# Paired mutations in a minibinder against a bacterial chemotaxis protein

Sequence of the target, a bacterial chemotaxis protein: MLNTWPQKYRTRFVDRFKKDFQEMTDRSKERFEGTVYSLLVDVNGYIPVHHRATSQPITGDRDKDLLYSRDQRLYNSNETEKRRASHTERFLLQTYIRDTGEILNDLSVPVYVNGKHWGAVVMGFNPDLLLA

Sequence of the starting binder: MSRRARRRRARRRYRLLLKMAGKPYDPAMDQRPMNKEIAKEIMLEAYDMMDKIPGIDKKELKKMRKEFKKNSMGEVQDMLDNQDEFSEEFLEN

Here is the predicted structure of the unmutated complex.
């Protein structure tokens, strides 16, 4: 725990894999028009790597940091965030309001590593993407 | 519950969510068909992201992806019909 606001948590995974996974998640986000995020979240709601544009250093301006410093945070403050991280169904599609006021769909697909539920791939997108 | 009934419930809950957020609702959205092909591609992208995770069981992942593709339209239809899970909480940030 890093005594920061927003509260950040540093892990060995972040230190070792940040660049490669950020490139992967940014590429995934760009693949579909209307995608807002495409990320990995662990079973506790921890998102170690966020998109480049939203992984900015903390500035002390809380409004900006909420929007642009989203990496290495724990996202477990509501049932939607808990469910997307911890469910074990084949997939889970939820509709929610993001902290920025956006209405999003969140698709969560569980990830298992060495037979253990690690967390999920989560993809957030505008509901219009599914409405053709 | 029938597919039609699930869709009506999901639509009603979506309208409520927009109203709570102070956002406009376009009634024409109720008449648009769901894009099953895009939903399928989004699901396949999730599998492609998993493939990059260190320690992922690549054999199991390949099996999961193959099984999804065998009945992808049925899986996608079920996903879309069950998208009535809503967060009733607003994130403060």
């Amino acid at each position: 725990m890093l005594n920061t606001w927003p509260q950040k948590y540093r892990t060995r995974f972040v230190d070792r894999f940040k660049k490669d996974f950020q490139e992967m998640t940014d590429r995934s986000k760009e693949r579909f028009e209307g995608t807002v995020y495409s990320l990995l979240v662990d079973v506790n709601g921890y998102i170690p790597v966020h998109h480049r544009a939203t992984s900015q250093p903390i500035t002390g301006d809380r409004d900006k940091d909420l929007l642009y410093s989203r990496d290495q945070r724990l996202y477990n403050s509501n049932e939607t965030e808990k469910r997307r991280a911890s469910h074990t169904e084949r997939f889970l599609l939820q509709t929610y309001i993001r902290d920025t006021g956006e209405i999003l769909n969140d698709l969560s697909v569980p990830v298992y590593v060495n037979g253990k539920h690690w967390g999920a791939v989560v993809m957030g997108f505008n509901p219009d993407l599914l409405l053709a | 519950m029938s597919r039609r009934a699930r869709r009506r419930r999901a639509r009603r809950r979506y309208r409520l969510l927009l109203k709570m957020a102070g956002k406009p609702y376009d009634p024409a959205m109720d008449q648009r068909p769901m894009n099953k092909e895009i939903a399928k591609e989004i699901m396949l992208e999730a599998y492609d992201m998993m493939d990059k995770i260190p320690g992922i069981d690549k054999k199991e992942l390949k099996k999961m992806r193959k099984e999804f593709k065998k009945n992808s339209m049925g899986e996608v239809q079920d996903m879309l019909d069950n998208q009535d899970e809503f967060s009733e909480e607003f994130l403060e940030n």

All structures and effects on binding were computed, and none was tested experimentally.

## A46M+M79F

The starting binder served as the template for A46M+M79F. Its Ala46, in helix 3, lay against target Val109 and Val121, and its Met79, in helix 5, against target Phe91 and Leu93. With both mutations present, the predicted hold on the target stayed about the same, and the template was retained.

Binder Met46 additionally reached target Leu107, Ser108, Val122 and Met123, while binder Phe79 kept the original partners. Losses elsewhere, including the salt bridge from binder Asp48 to target Arg31, may have offset the added packing.

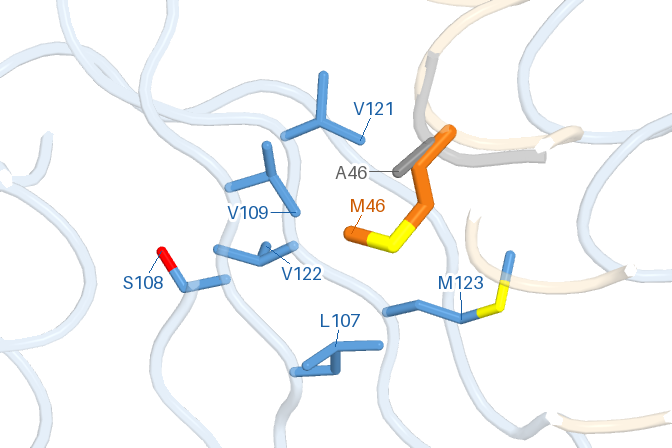
A46M near target Leu107, Val109, Val121 and Met123, with the old side chain gray, the new one orange and target residues blue. In every panel, a dashed line is a polar contact in that particular model; the discussion ignores those that don't recur across predictions.

## A46W+I53F

A46W+I53F replaced binder Ala46, beside target Val109 and Val121, and binder Ile53, a loop residue touching target Leu40 and Val111. When the pair was introduced, predicted binding weakened greatly, and it was discarded.

Binder Trp46 found no additional partners, whereas binder Phe53 reached target Phe13, Phe21, Val113 and Trp118 but left Val111. The rigid rings may have crowded sites suited to smaller side chains.

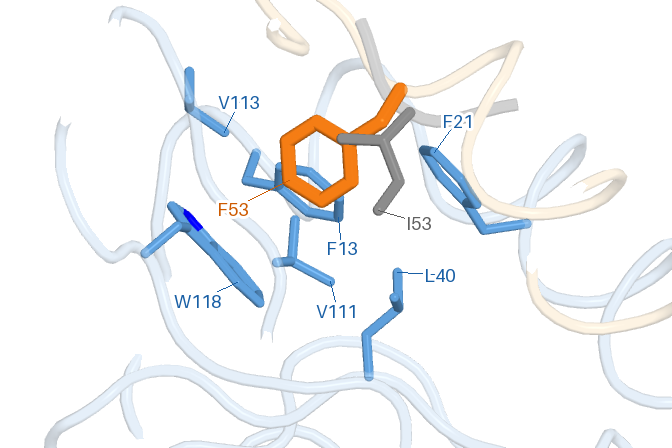
I53F among target Phe13, Phe21, Leu40, Val111, Val113 and Trp118.

## I42L+M50D

I42L+M50D altered helix 3, where binder Ile42 contacted target Phe32, Met123, Phe125 and Leu129, and binder Met50 contacted target Val109, Val111 and Val121. The predicted outcome was a less stable complex, so the template stood.

Binder Leu42 retained only target Phe32 and Phe125, and binder Asp50 merely grazed the valines. Poorer packing at either site could have accounted for the decline.

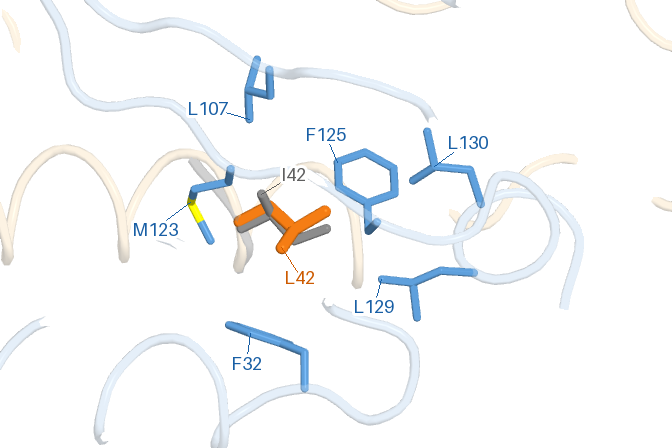
I42L near target Phe32, Met123, Phe125 and Leu129.

## E41L+M49R

Before E41L+M49R, binder Glu41 formed a salt bridge with target Arg31 and touched Phe32. Further along helix 3, Met49 rested on target Met24, Ser28, Ser38, Leu39 and Val121. With these mutations in place, the modelled grip was essentially unchanged, and neither was kept.

Binder Leu41 lost the salt bridge, while binder Arg49 hydrogen-bonded to target Thr25 and Ser38 and still touched Val121. Arginine's long chain and polar tip plausibly suited this partly polar site.

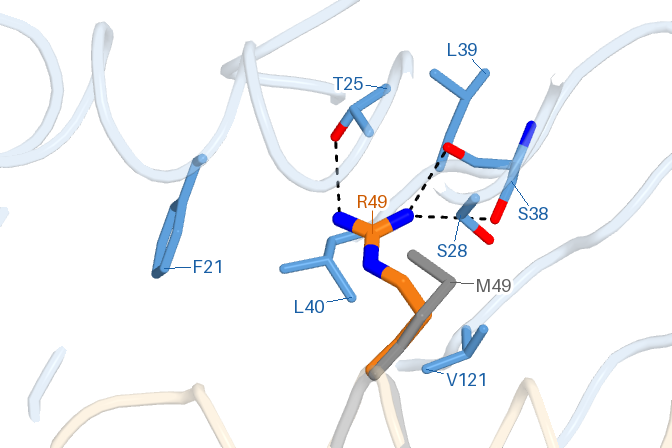
M49R near target Thr25, Ser28, Ser38 and Val121.

## Y14L+L17W

Y14L+L17W changed helix 1, where binder Tyr14 touched target Pro127 and binder Leu17 touched target Thr95, Ile97 and Ile103. When both were introduced, predicted binding stayed about level, and the template remained.

Both new side chains met target Ile103, and the tryptophan also retained Ile97. A new backbone hydrogen bond between binder Gln83 and target Leu93 may have helped balance losses at target Asp128 and Leu131.

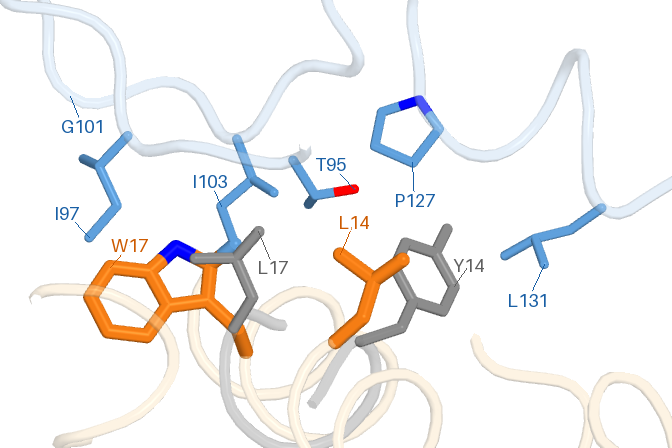
Y14L+L17W near target Thr95, Ile97, Ile103 and Pro127, with the old binder superimposed on the new pose.

## A21V+P33N

A21V+P33N replaced binder Ala21, which met target Ile103 from helix 1, and binder Pro33, a loop residue skimming target Leu130, Leu131 and Ala132. The computed outcome was a complex of similar stability, and the pair was not adopted.

Binder Val21 contacted target Ile97 instead, and binder Asn33 made a backbone hydrogen bond with target Ala132. Binder Leu18 left target Ile103, so gains and losses may have cancelled.

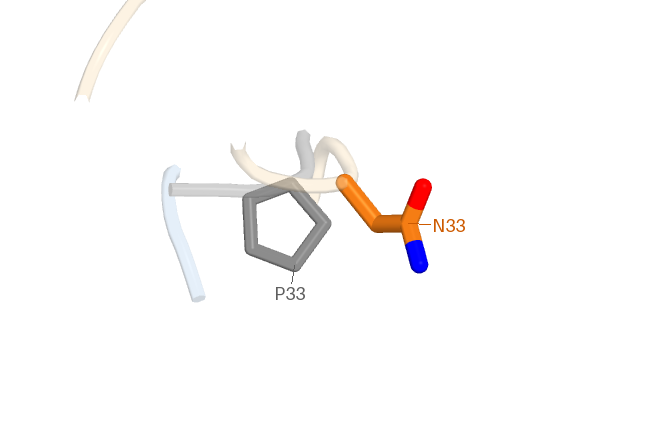
P33N, with no target residue near enough to be drawn.

## I42F+Y47F

I42F+Y47F lay in helix 3. Binder Ile42 sat among target Phe32, Met123, Phe125 and Leu129, while binder Tyr47 only brushed target Val109. With both mutations present, the predicted hold tightened greatly, and this variant became the template.

Binder Phe42 kept the same partners, binder Phe47 made no persistent contact, and binder Ile38 gained target Phe32 and Leu130. A phenyl ring at position 42 probably filled the hydrophobic, partly aromatic pocket more completely, although the mutations were not tested separately.

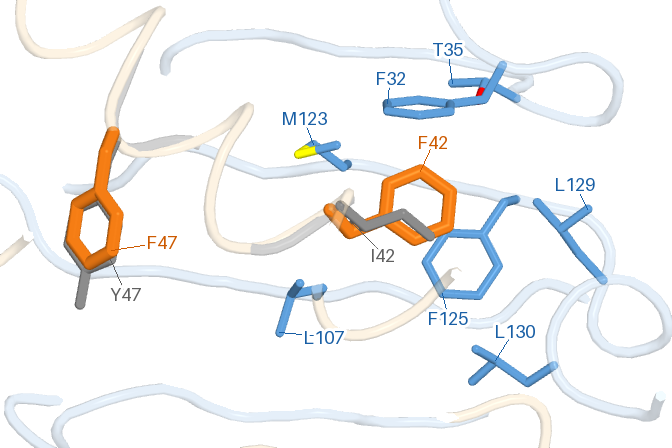
I42F+Y47F with target Phe32, Met123, Phe125, Leu129 and Leu130.

## F68W+M79V

F68W+M79V replaced binder Phe68, in helix 4 and without a lasting target contact, and binder Met79, which touched target Phe91, Leu93 and Leu107. On their introduction, predicted binding fell sharply, and both were dropped.

Binder Trp68 scarcely reached target Phe91, which was also the only remaining partner of binder Val79. Short, branched valine probably could not span the strand surface as methionine had, though the tryptophan may have contributed.

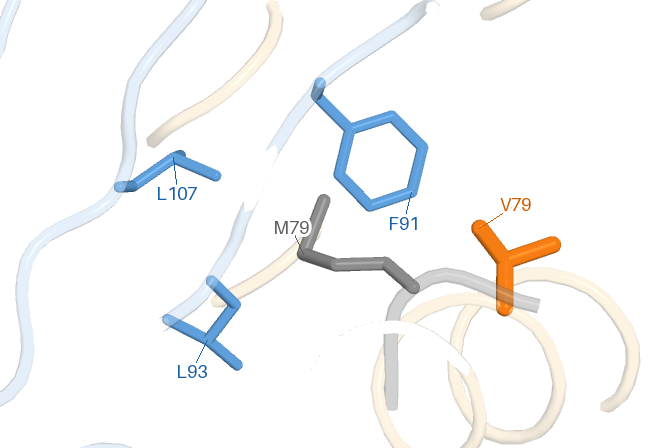
M79V near target Phe91, Leu93 and Leu107.

## F42Y+F68T

F42Y+F68T changed binder Phe42, in the pocket formed by target Phe32, Met123, Phe125 and Leu129, together with the unengaged binder Phe68. The predicted outcome was strong destabilization, and the template was retained.

Binder Tyr42 kept the pocket contacts and hydrogen-bonded to target Thr35, while binder Thr68 bonded to target Arg90. These additions did not explain the decline. Burying a hydroxyl, or removing a ring that supported the binder's fold, may have been costly.

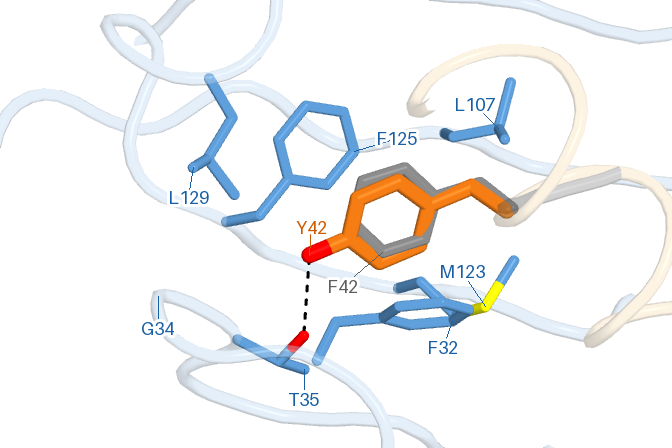
F42Y near target Phe32, Thr35, Met123 and Phe125.

## R13M+A21P

R13M+A21P affected helix 1, where binder Arg13 hydrogen-bonded to the backbone of target Thr95 and binder Ala21 touched target Ile103. With this pair present, the modelled hold loosened greatly, and it was discarded.

Binder Met13 lay against target Ile97 without the hydrogen bond, and binder Pro21 and Tyr14 lost their contacts. Proline, which lacks a backbone amide hydrogen, may have distorted the helix.

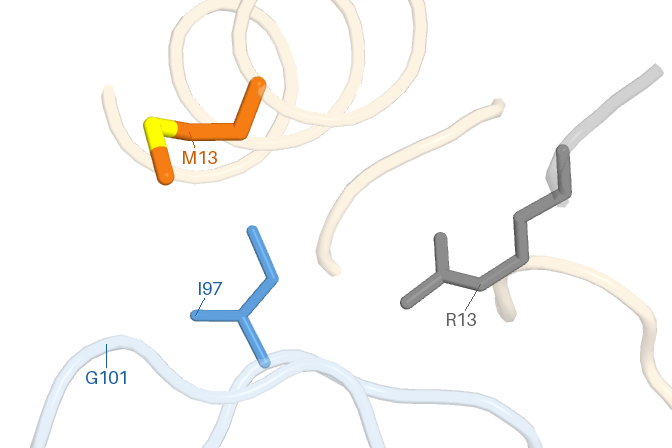
R13M near target Ile97 and Gly101, with the old binder superimposed on the new pose.

## F42N+M49A

F42N+M49A removed the binder's Phe42 ring from its hydrophobic pocket and shortened binder Met49, which touched target Ser28, Ser38, Leu39 and Val121. When both were introduced, predicted binding became far weaker, and the template stood.

The variant could not be placed reliably on the target, so its contacts were unknown. Losing two large nonpolar side chains presumably left helix 3 poorly anchored.

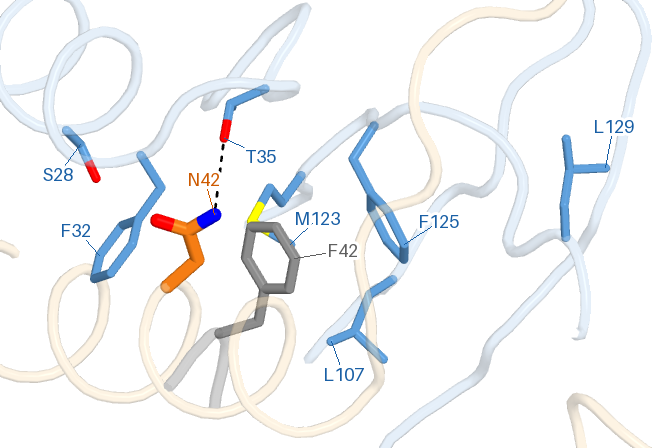
F42N with target Phe32, Met123, Phe125 and Leu129.

## L18V+I38W

L18V+I38W replaced binder Leu18, which touched target Ile103 from helix 1, and binder Ile38, which touched target Phe32, Leu129 and Leu130 from helix 3. The computed outcome was a much less stable complex, and neither was kept.

Binder Trp38 added target Phe125, but binder Val18 hardly reached target Ile103, and binder Tyr14 lost its packing. The shorter valine or the bulky indole may have displaced helix 1.

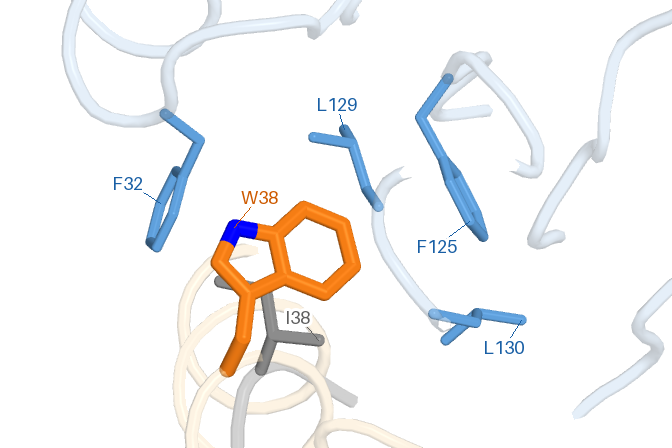
I38W near target Phe32, Phe125, Leu129 and Leu130.

## A21T+R32Y

Before A21T+R32Y, binder Ala21 touched target Ile103, and the binder's loop residue Arg32 hydrogen-bonded to the backbone of target Leu131 and Ala132. With the mutations in place, the predicted grip slackened greatly, and the template remained.

Neither new residue kept a stable target contact. Tyrosine probably could not reproduce arginine's bonds to the end of the target chain, and polar threonine may have suited target Ile103 poorly.

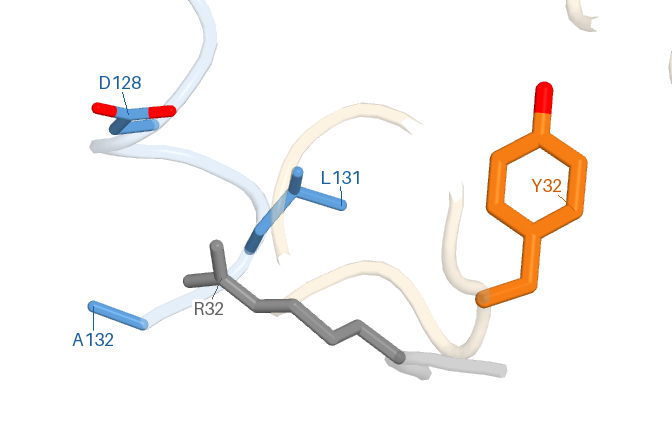
R32Y near target Asp128, Leu131 and Ala132.

## R13N+E45Y

R13N+E45Y replaced binder Arg13, bonded to the backbone of target Thr95, and binder Glu45 in helix 3, which paired with target Arg31, hydrogen-bonded to Ser28 and touched Met123. On their introduction, expected binding dropped steeply, and both were discarded.

Binder Asn13 had no lasting partner, while binder Tyr45 lay against target Ser28 and Met123 without polar bonds. The loss of hydrogen bonding and charge pairing was a likely cause.

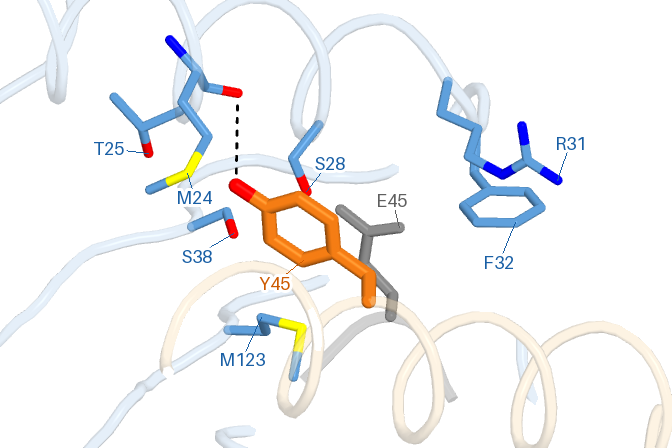
E45Y near target Ser28, Arg31 and Met123.

## I38M+M50E

I38M+M50E changed opposite ends of helix 3. Binder Ile38 contacted target Phe32, Leu129 and Leu130, and binder Met50 contacted target Val109, Val111 and Val121. The predicted outcome was a more stable complex, and this variant became the template.

Binder Met38 kept target Leu129 and Leu130, and binder Glu50 kept only target Val111, so local contacts did not explain the gain. A small repositioning may have helped, since binder Arg32, Asn35 and Phe47 gained contacts with target Asp128, Leu131 and Phe91, respectively.

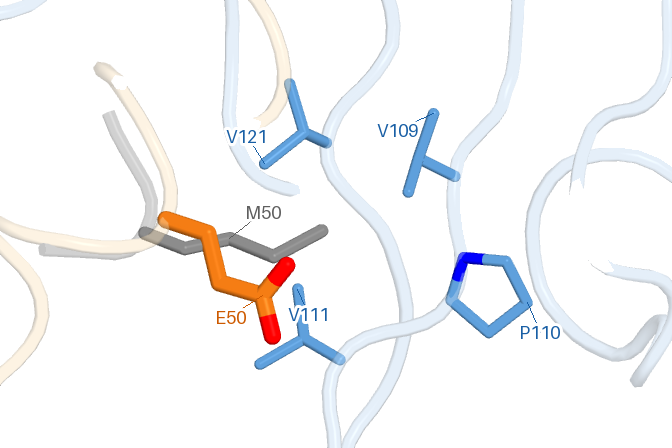
M50E near target Val109, Pro110, Val111 and Val121.

## L17S+E45D

L17S+E45D shortened binder Leu17, which lay on target Thr95, Tyr96 and Ile97, and binder Glu45, which engaged target Ser28, Arg31, Phe32 and Met123. With both present, the modelled hold was far looser, and the template was retained.

Binder Asp45 preserved the hydrogen bond and salt bridge but left target Phe32, and binder Ser17 only grazed target Ile103. Lost packing therefore seemed a likelier cause than lost polar bonds.

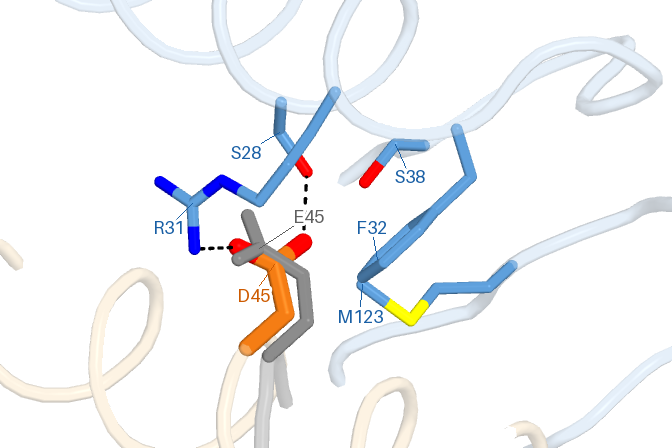
E45D near target Ser28, Arg31, Phe32 and Met123.

## D48E+F68D

D48E+F68D replaced binder Asp48, which formed a salt bridge from helix 3 to target Arg31, and binder Phe68, which in this template touched target Phe91. When the pair was introduced, predicted binding weakened severely, and it was dropped.

No dependable binding geometry emerged. Because D48E conserved the charge, exchanging an aromatic ring for a carboxylate was the more plausible cause, though it was not isolated.

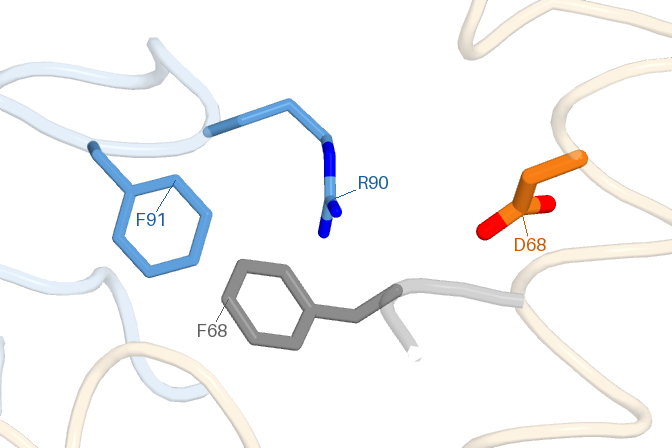
F68D near target Arg90 and Phe91, with the variant superimposed on the template's pose.

## R32Y+A46W

R32Y+A46W replaced binder Arg32, which paired with target Asp128 and bonded to the backbone of Leu131 and Ala132, and binder Ala46, which touched target Val109. The computed outcome was a greatly destabilized complex, and the template stood.

The binder's placement was too uncertain to assign contacts. Each mutation had already appeared in a much poorer variant, consistent with lost polar anchoring at position 32 and crowding at position 46.

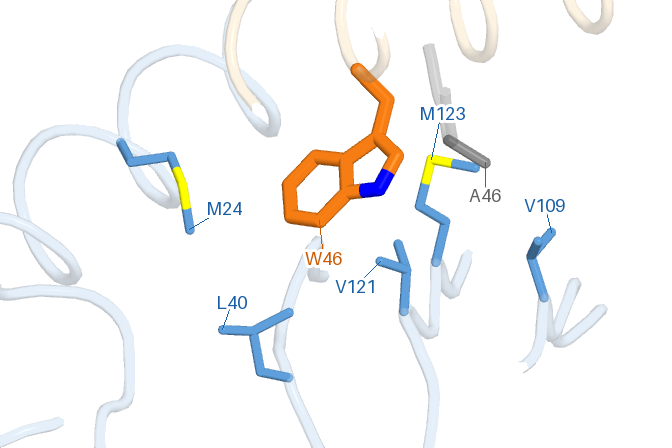
A46W near target Val109, Val121 and Met123, with the variant superimposed on the template's pose.

## The resulting design and the target's preferences

The best design carried I38M+I42F+Y47F+M50E and was predicted to bind far better than the starting binder, with a confidently modelled interface.

Its sequence: MSRRARRRRARRRYRLLLKMAGKPYDPAMDQRPMNKEMAKEFMLEAFDMEDKIPGIDKKELKKMRKEFKKNSMGEVQDMLDNQDEFSEEFLEN

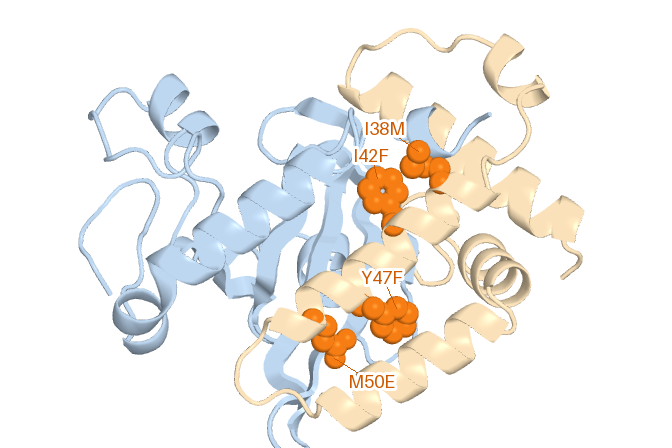
The final complex, with the target pale blue, the binder pale orange and side chains differing from the start shown as orange spheres.

Because mutations were always paired, preferences at single positions remained inferences. The predictions favored a binder whose helix 3 covered the target's hydrophobic surface. This meant phenylalanine at binder position 42, against target Phe32, Met123, Phe125 and Leu129, accompanied by binder Met38, Phe47 and Glu50. Binder position 46 accepted small alanine or flexible methionine, and position 49 accepted the long chains of methionine or arginine. Acidic residues at binder positions 45 and 48 complemented target Arg31.

Around this helix, the predictions favored nonpolar packing by binder Leu17, Leu18 and Ala21 near target Ile97 and Ile103, and by binder Phe68 and Met79 around target Phe91. Arginines at binder positions 13 and 32 supplied hydrogen bonds to the target backbone.

The disfavored variants carried bulkier aromatics at binder positions 38, 46 or 53, leucine or polar residues at 42, aspartate at 50, proline or threonine at 21, shortened side chains at 17, 18, 49 or 79, or replacements of Arg13, Arg32, Glu45 or Phe68. Overall, the predictions favored side chains sized to their hydrophobic sites with the polar anchors preserved, and additional contacts alone were no guide to improvement.